# Designing a nanobody against a putative pre-16S rRNA nuclease

The target is a putative pre-16S rRNA nuclease from Bdellovibrionota, possibly a single domain of it.

Target sequence: MESQFAHRAILAIDYGKKVTGLATYTPEVDPFPLLYGTIPYRSDSELADQIRSIAIDENIEIIVLGLPLLTDGQESKMTKIVRVFAQVLASHLGEDRTIYLQDETLTSYEARERMKNSPSFNFKVDENKVDSVAAAIILEDFMQAGFREKLCKY

Starting nanobody, numbered sequentially along the chain: QVQLVESGGGVVQPGRSLRLSCAASGSTSSISQMGWYRQAPGKQRELVASILSANDFTNYADSVKGRFTISRDNSKNTMYLQMNSLKPEDTAVYYCYAVVNVDGIDLDDDDDFYWGQGTQVTVSS

All structures and binding effects here are computed estimates that only experiments could confirm.

## The contacts around target V84 and Q87

What does Q33F do in the binder's CDR1?

Result: Predicted binding is greatly improved. The starting nanobody has no reliable placement on the target, whereas this design settles with F33 against target V84 and Q87. An aromatic ring probably covers the nonpolar valine better than a polar glutamine can. This design becomes the baseline.

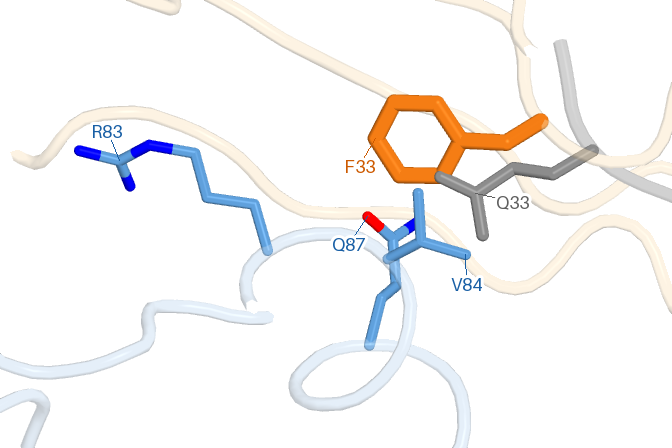
Q33F beside target R83, V84 and Q87, with the old side chain gray, the new one orange and target residues blue. Each close-up shows one of several predicted models, with close polar atoms joined by dashes; the text counts only contacts that most of the models share.

How does I51L fare in CDR2?

Result: Predicted binding is unchanged. Isoleucine and leucine both only graze target Q87, so rearranging this hydrophobic side chain seems to matter little. The baseline keeps I51.

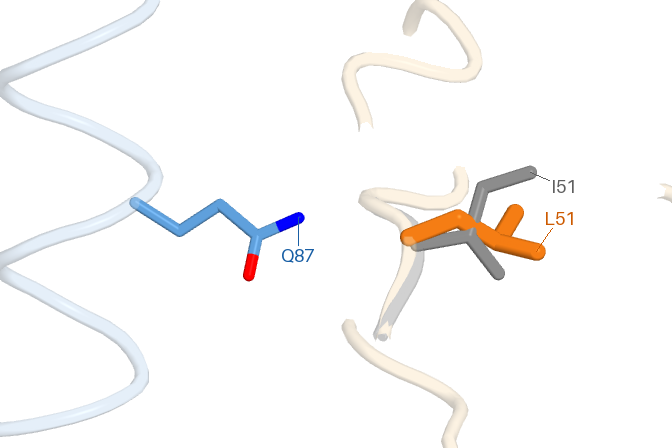
I51L near target Q87.

## CDR3 and CDR2 along the target helix

What happens with L107K in CDR3?

Result: This is a much poorer predicted binder. L107 rests against target K77, M78 and I81, and its backbone hydrogen-bonds to K77. The lysine loses all of this and merely brushes target K17, while binder V102 and D103 lose their backbone bonds to K17. Trading a hydrophobic group for a positive charge near target lysines plausibly unsettles the loop. L107 stays.

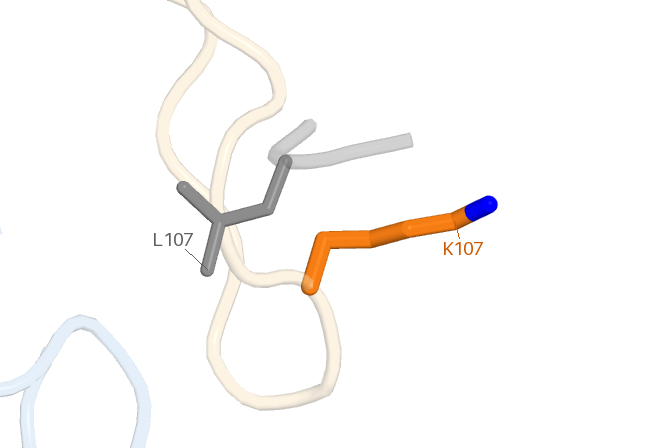
L107K, with the old binder laid onto the new pose and no target residue close enough to draw.

What about F33Y+V102N, in CDR1 and CDR3?

Result: The pair is predicted to be tolerated. Y33 covers target V84 and Q87 as phenylalanine does, consistent with the ring being the useful feature. N102 keeps valine's contact with target V84 and backbone bond to K17. It adds a hydrogen bond to target D44, but with no net gain the baseline stands.

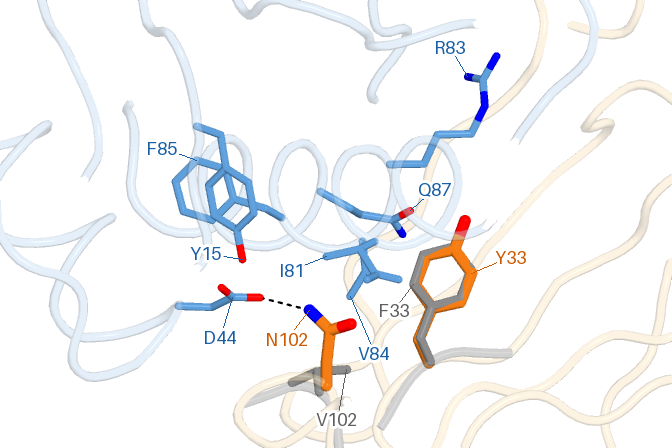
F33Y+V102N among target residues including D44, V84 and Q87.

How does T58K affect CDR2?

Result: The design ranks about level with the baseline. T58 hydrogen-bonds to the backbone of target K153, while lysine gives up that bond and only skims Q87. Binder N55 gains a bond to target S91, and some other contacts fade. The threonine's bond appears dispensable, though the substitution is not adopted.

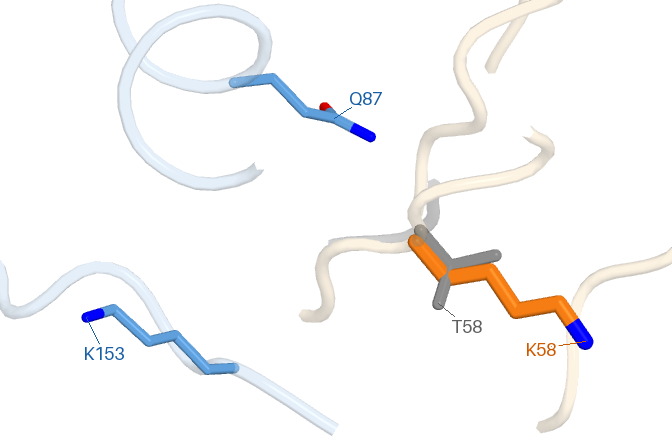
T58K with target Q87 and K153.

What follows from F113W in CDR3?

Result: Predicted affinity decreases sharply. F113 lies against target I81 and the lysines K77 and K80, whose hydrocarbon stems can support a ring. With tryptophan, the binder no longer has a dependable modelled position, suggesting that the larger ring does not fit. F113 is retained.

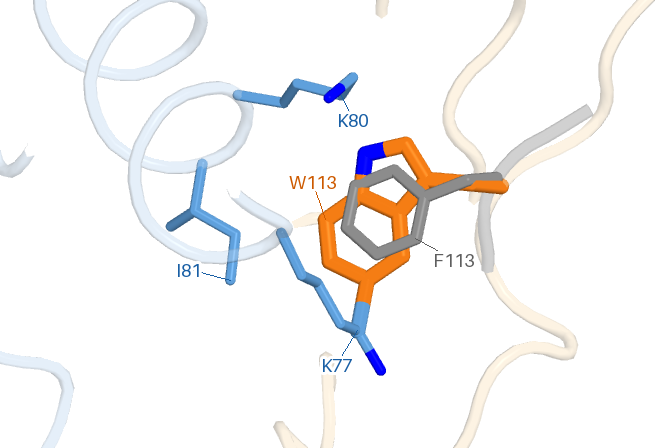
F113W beside target K77, K80 and I81.

And S50R+F57Y, both in CDR2?

Result: The combination is predicted to be severely damaging. In the baseline, S50 hydrogen-bonds to target Q87 through both side chain and backbone. F57 also has a backbone bond to Q87 and touches target A90, S91 and K153. The new design cannot be placed with confidence and is dropped. Crowding by the long arginine is plausible, but its effect cannot be separated from the tyrosine's.

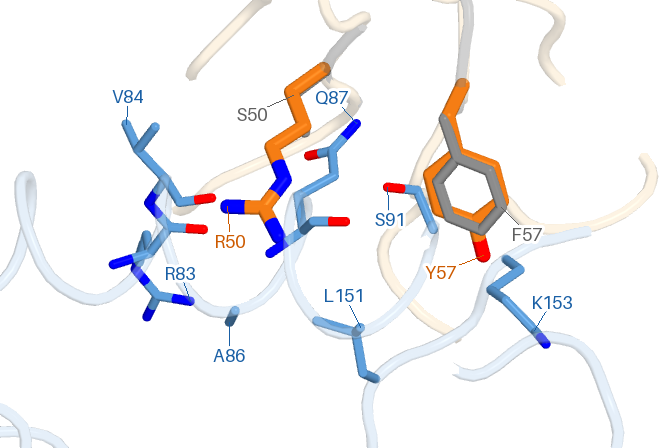
S50R+F57Y laid onto the earlier design's pose, near target residues including Q87, S91 and K153.

## The loops facing target K17, K77 and Q87

What does G104N+D109T do within CDR3?

Result: Predicted affinity increases. G104 has only a glancing contact with target K17, and N104 has no consistent target partner. Position 109 bonds to target K77 through its backbone both before and after. Elsewhere, binder F57 gains contact with target Q87, while a few contacts disappear.

These contacts do not explain the gain. Replacing a flexible glycine or removing a charge from this acidic loop may favor a useful shape. Both substitutions enter the baseline.

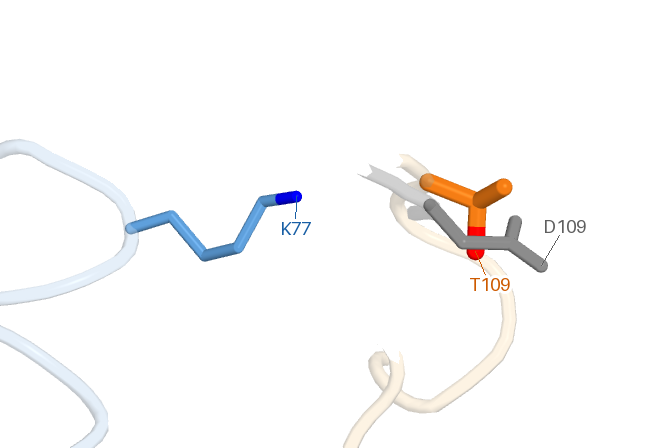
D109T beside target K77.

How does N55Q+L107D, spanning CDR2 and CDR3, compare?

Result: It ranks lower and is set aside. Position 55 barely reaches target S91 with either amide. D107 keeps the contact with target K17 that leucine makes in this baseline, but loses the backbone bond to K77. Binder L52 and F57 also lose side-chain contact with target Q87. Together with L107K, this suggests that neither charge suits position 107, although N55Q may contribute.

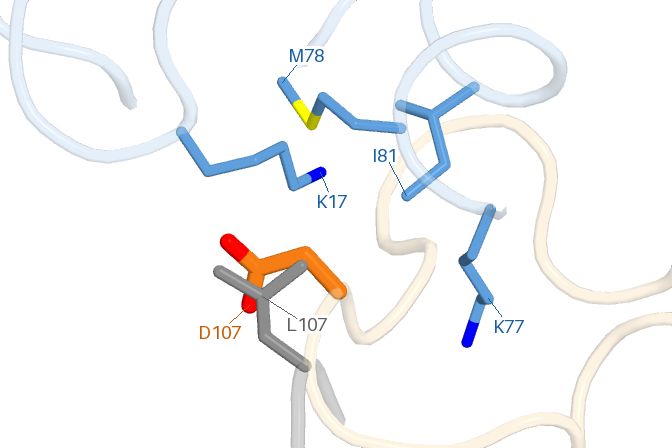
L107D among target K17, K77, M78 and I81.

What if F33Q+T109D restores two starting residues?

Result: Predicted binding is greatly reduced. Q33 still touches target V84 and Q87, and D109 keeps the backbone bond to K77. However, binder Y37, S50 and Y97 lose contacts with target E75, Q87 and K80, respectively. The outcome fits the earlier benefit of a ring at 33, though both reversions may matter. F33 and T109 remain.

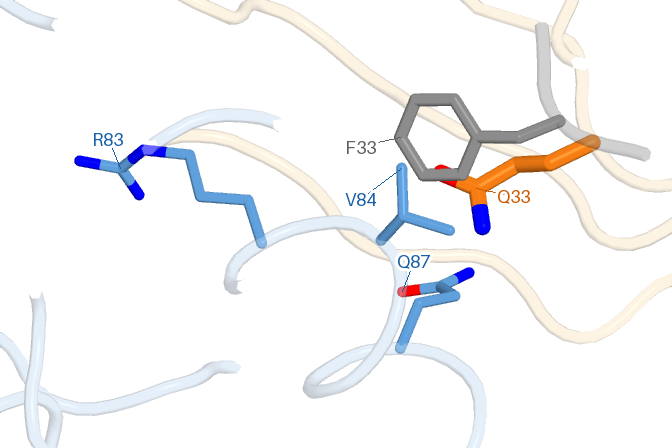
F33Q beside target R83, V84 and Q87.

## CDR2 near target S91 and K153

What is the effect of I51H+F57M in CDR2?

Result: The design ranks far lower. H51 loses isoleucine's faint contact with target Q87. M57 keeps the backbone bond to Q87 and touches Q87 and A90, but no longer reaches S91. A flexible methionine may cover this surface less well than a ring, or the more polar histidine may disturb the loop. Neither is kept.

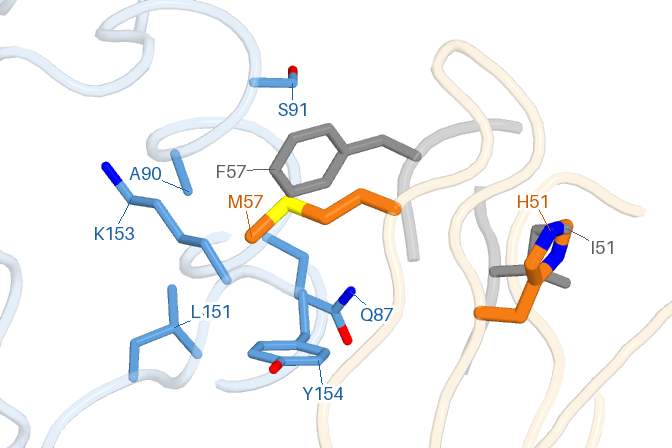
I51H+F57M near target residues including Q87, A90 and S91.

Where does F57W+V102I, in CDR2 and CDR3, land?

Result: This is a better predicted binder. W57 keeps the backbone bond to target Q87 and the contacts with A90 and S91. Its larger ring gives up contact with Q87 but extends to target G94 and K153. I102 repeats valine's interactions with target K17 and V84. The visible change is at 57, though this pair alone cannot assign credit. Both join the baseline.

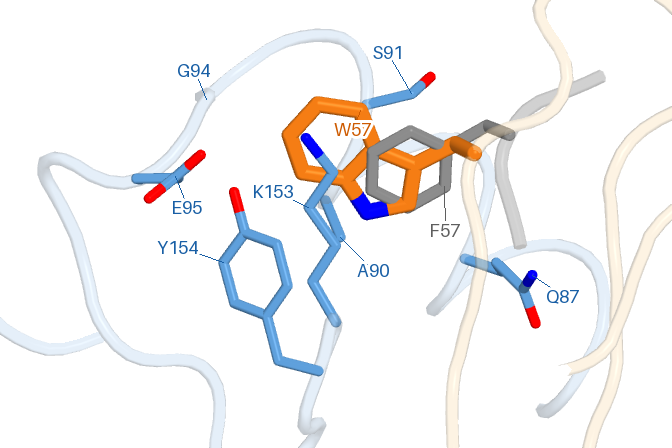
F57W among target residues including A90, S91, G94 and K153.

What comes of N55S+D103M, in the same loops?

Result: Predicted affinity decreases. N55 hydrogen-bonds to target S91 in this baseline, and the shorter serine hardly reaches it. D103 bonds to target Y41 and the backbone of D44, while methionine keeps only the contact with S43. Losing these polar interactions seems to outweigh any relief from separating the negative charges of binder D103 and target D44. The baseline holds.

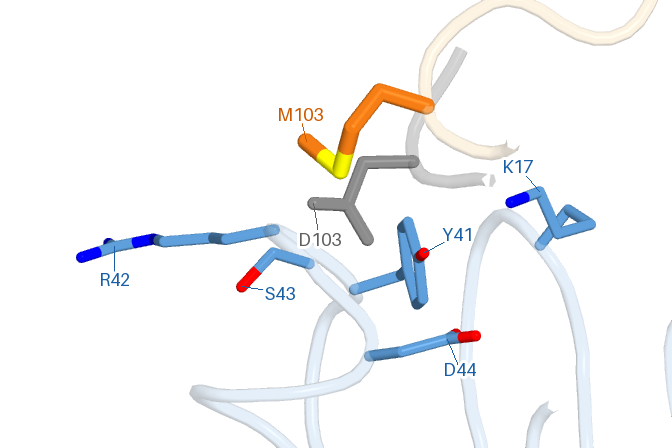
D103M near target residues including Y41, S43 and D44.

What does W57F do on its own?

Result: Predicted binding is reduced. Phenylalanine touches target Q87, A90, S91 and K153, but falls short of G94. Binder Y37, Y60 and V99 also lose contact with target E75, K153 and V84, respectively. Because I102 stays, this design isolates a preference for tryptophan, probably for its broader coverage. W57 is kept.

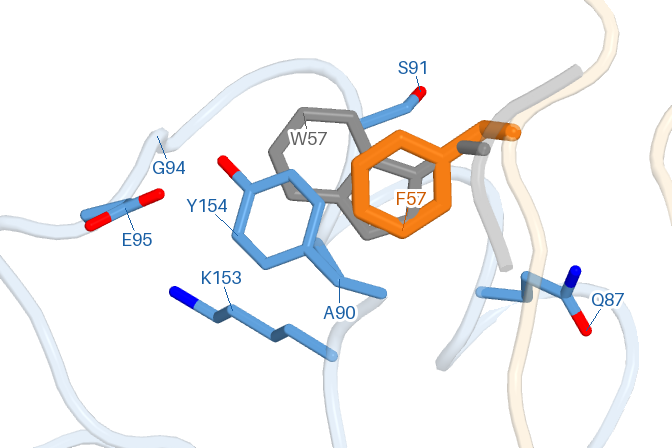
W57F with target residues including Q87, S91, G94 and K153.

## The helix face from target K77 to Q87

How does S50L+T109W, in CDR2 and CDR3, fare?

Result: The pair is predicted to be strongly damaging and is discarded. L50 touches target Q87 but loses serine's hydrogen bonds to it, while W109 retains the backbone bond to K77. Framework residues Y37 and Q44 of the binder lose hold of target E75 and Q74. As with S50R+F57Y, extra bulk at 50 may be responsible, but neither design isolates it.

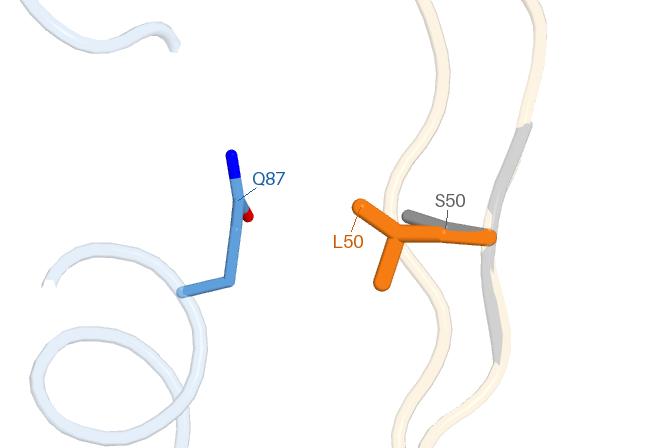
S50L near target Q87, with the old binder laid onto the new pose.

What happens with V99F+T109K in CDR3?

Result: Predicted affinity falls steeply. V99 touches target V84, and phenylalanine also reaches K80 and I81. K109 keeps the backbone bond to target K77, but binder L107 loses its own, and binder T58 and Y60 lose contacts with target K153. The ring may shift the binder, or the added positive charge may be unwelcome near K77. The baseline is unchanged.

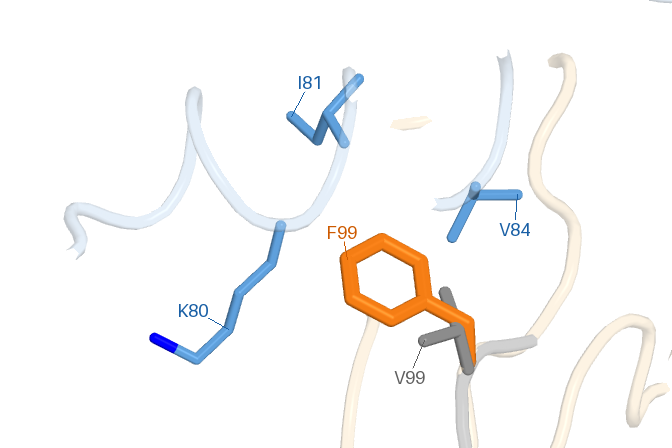
V99F beside target K80, I81 and V84.

## What this target wants from a binder

The best design carries Q33F+F57W+V102I+G104N+D109T. It ranks far above the start and has a confidently predicted interface.

Final sequence: QVQLVESGGGVVQPGRSLRLSCAASGSTSSISFMGWYRQAPGKQRELVASILSANDWTNYADSVKGRFTISRDNSKNTMYLQMNSLKPEDTAVYYCYAVVNIDNIDLDTDDDFYWGQGTQVTVSS

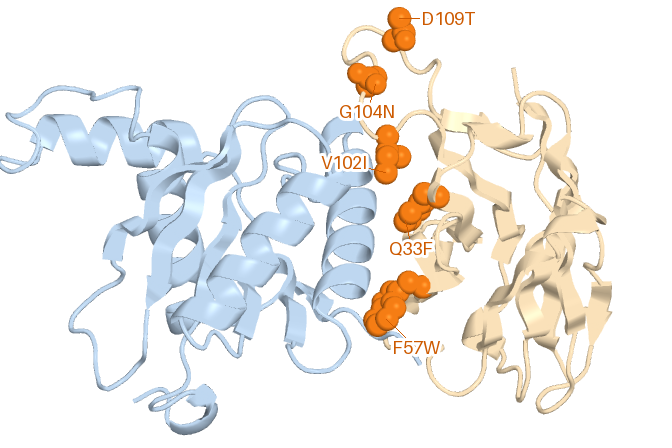
The final complex, with the target pale blue, the binder pale orange and side chains that differ from the start as orange spheres.

The predictions favor aromatic coverage of the target helix. Binder position 33 suits phenylalanine, or apparently tyrosine, against target V84 and Q87. Position 57 does best with tryptophan spanning target A90, S91, G94 and K153. Position 113 prefers phenylalanine to tryptophan against target K77 and I81.

Around these rings, they favor keeping the binder's polar contacts: S50 with target Q87, N55 with S91, and D103 with Y41 and the D44 backbone. In CDR3 they support hydrophobic L107, compact V99 and the pairing of N104 with T109. Apart from L107, this evidence comes from combined substitutions. Binder positions 58 and 102 appear more forgiving, and 51 accepts leucine.

The predictions argue against lysine at binder position 107 and tryptophan at 113. Less certainly, they disfavor a negative charge at 107, bulk at 50 or 99, and large or charged side chains at 109.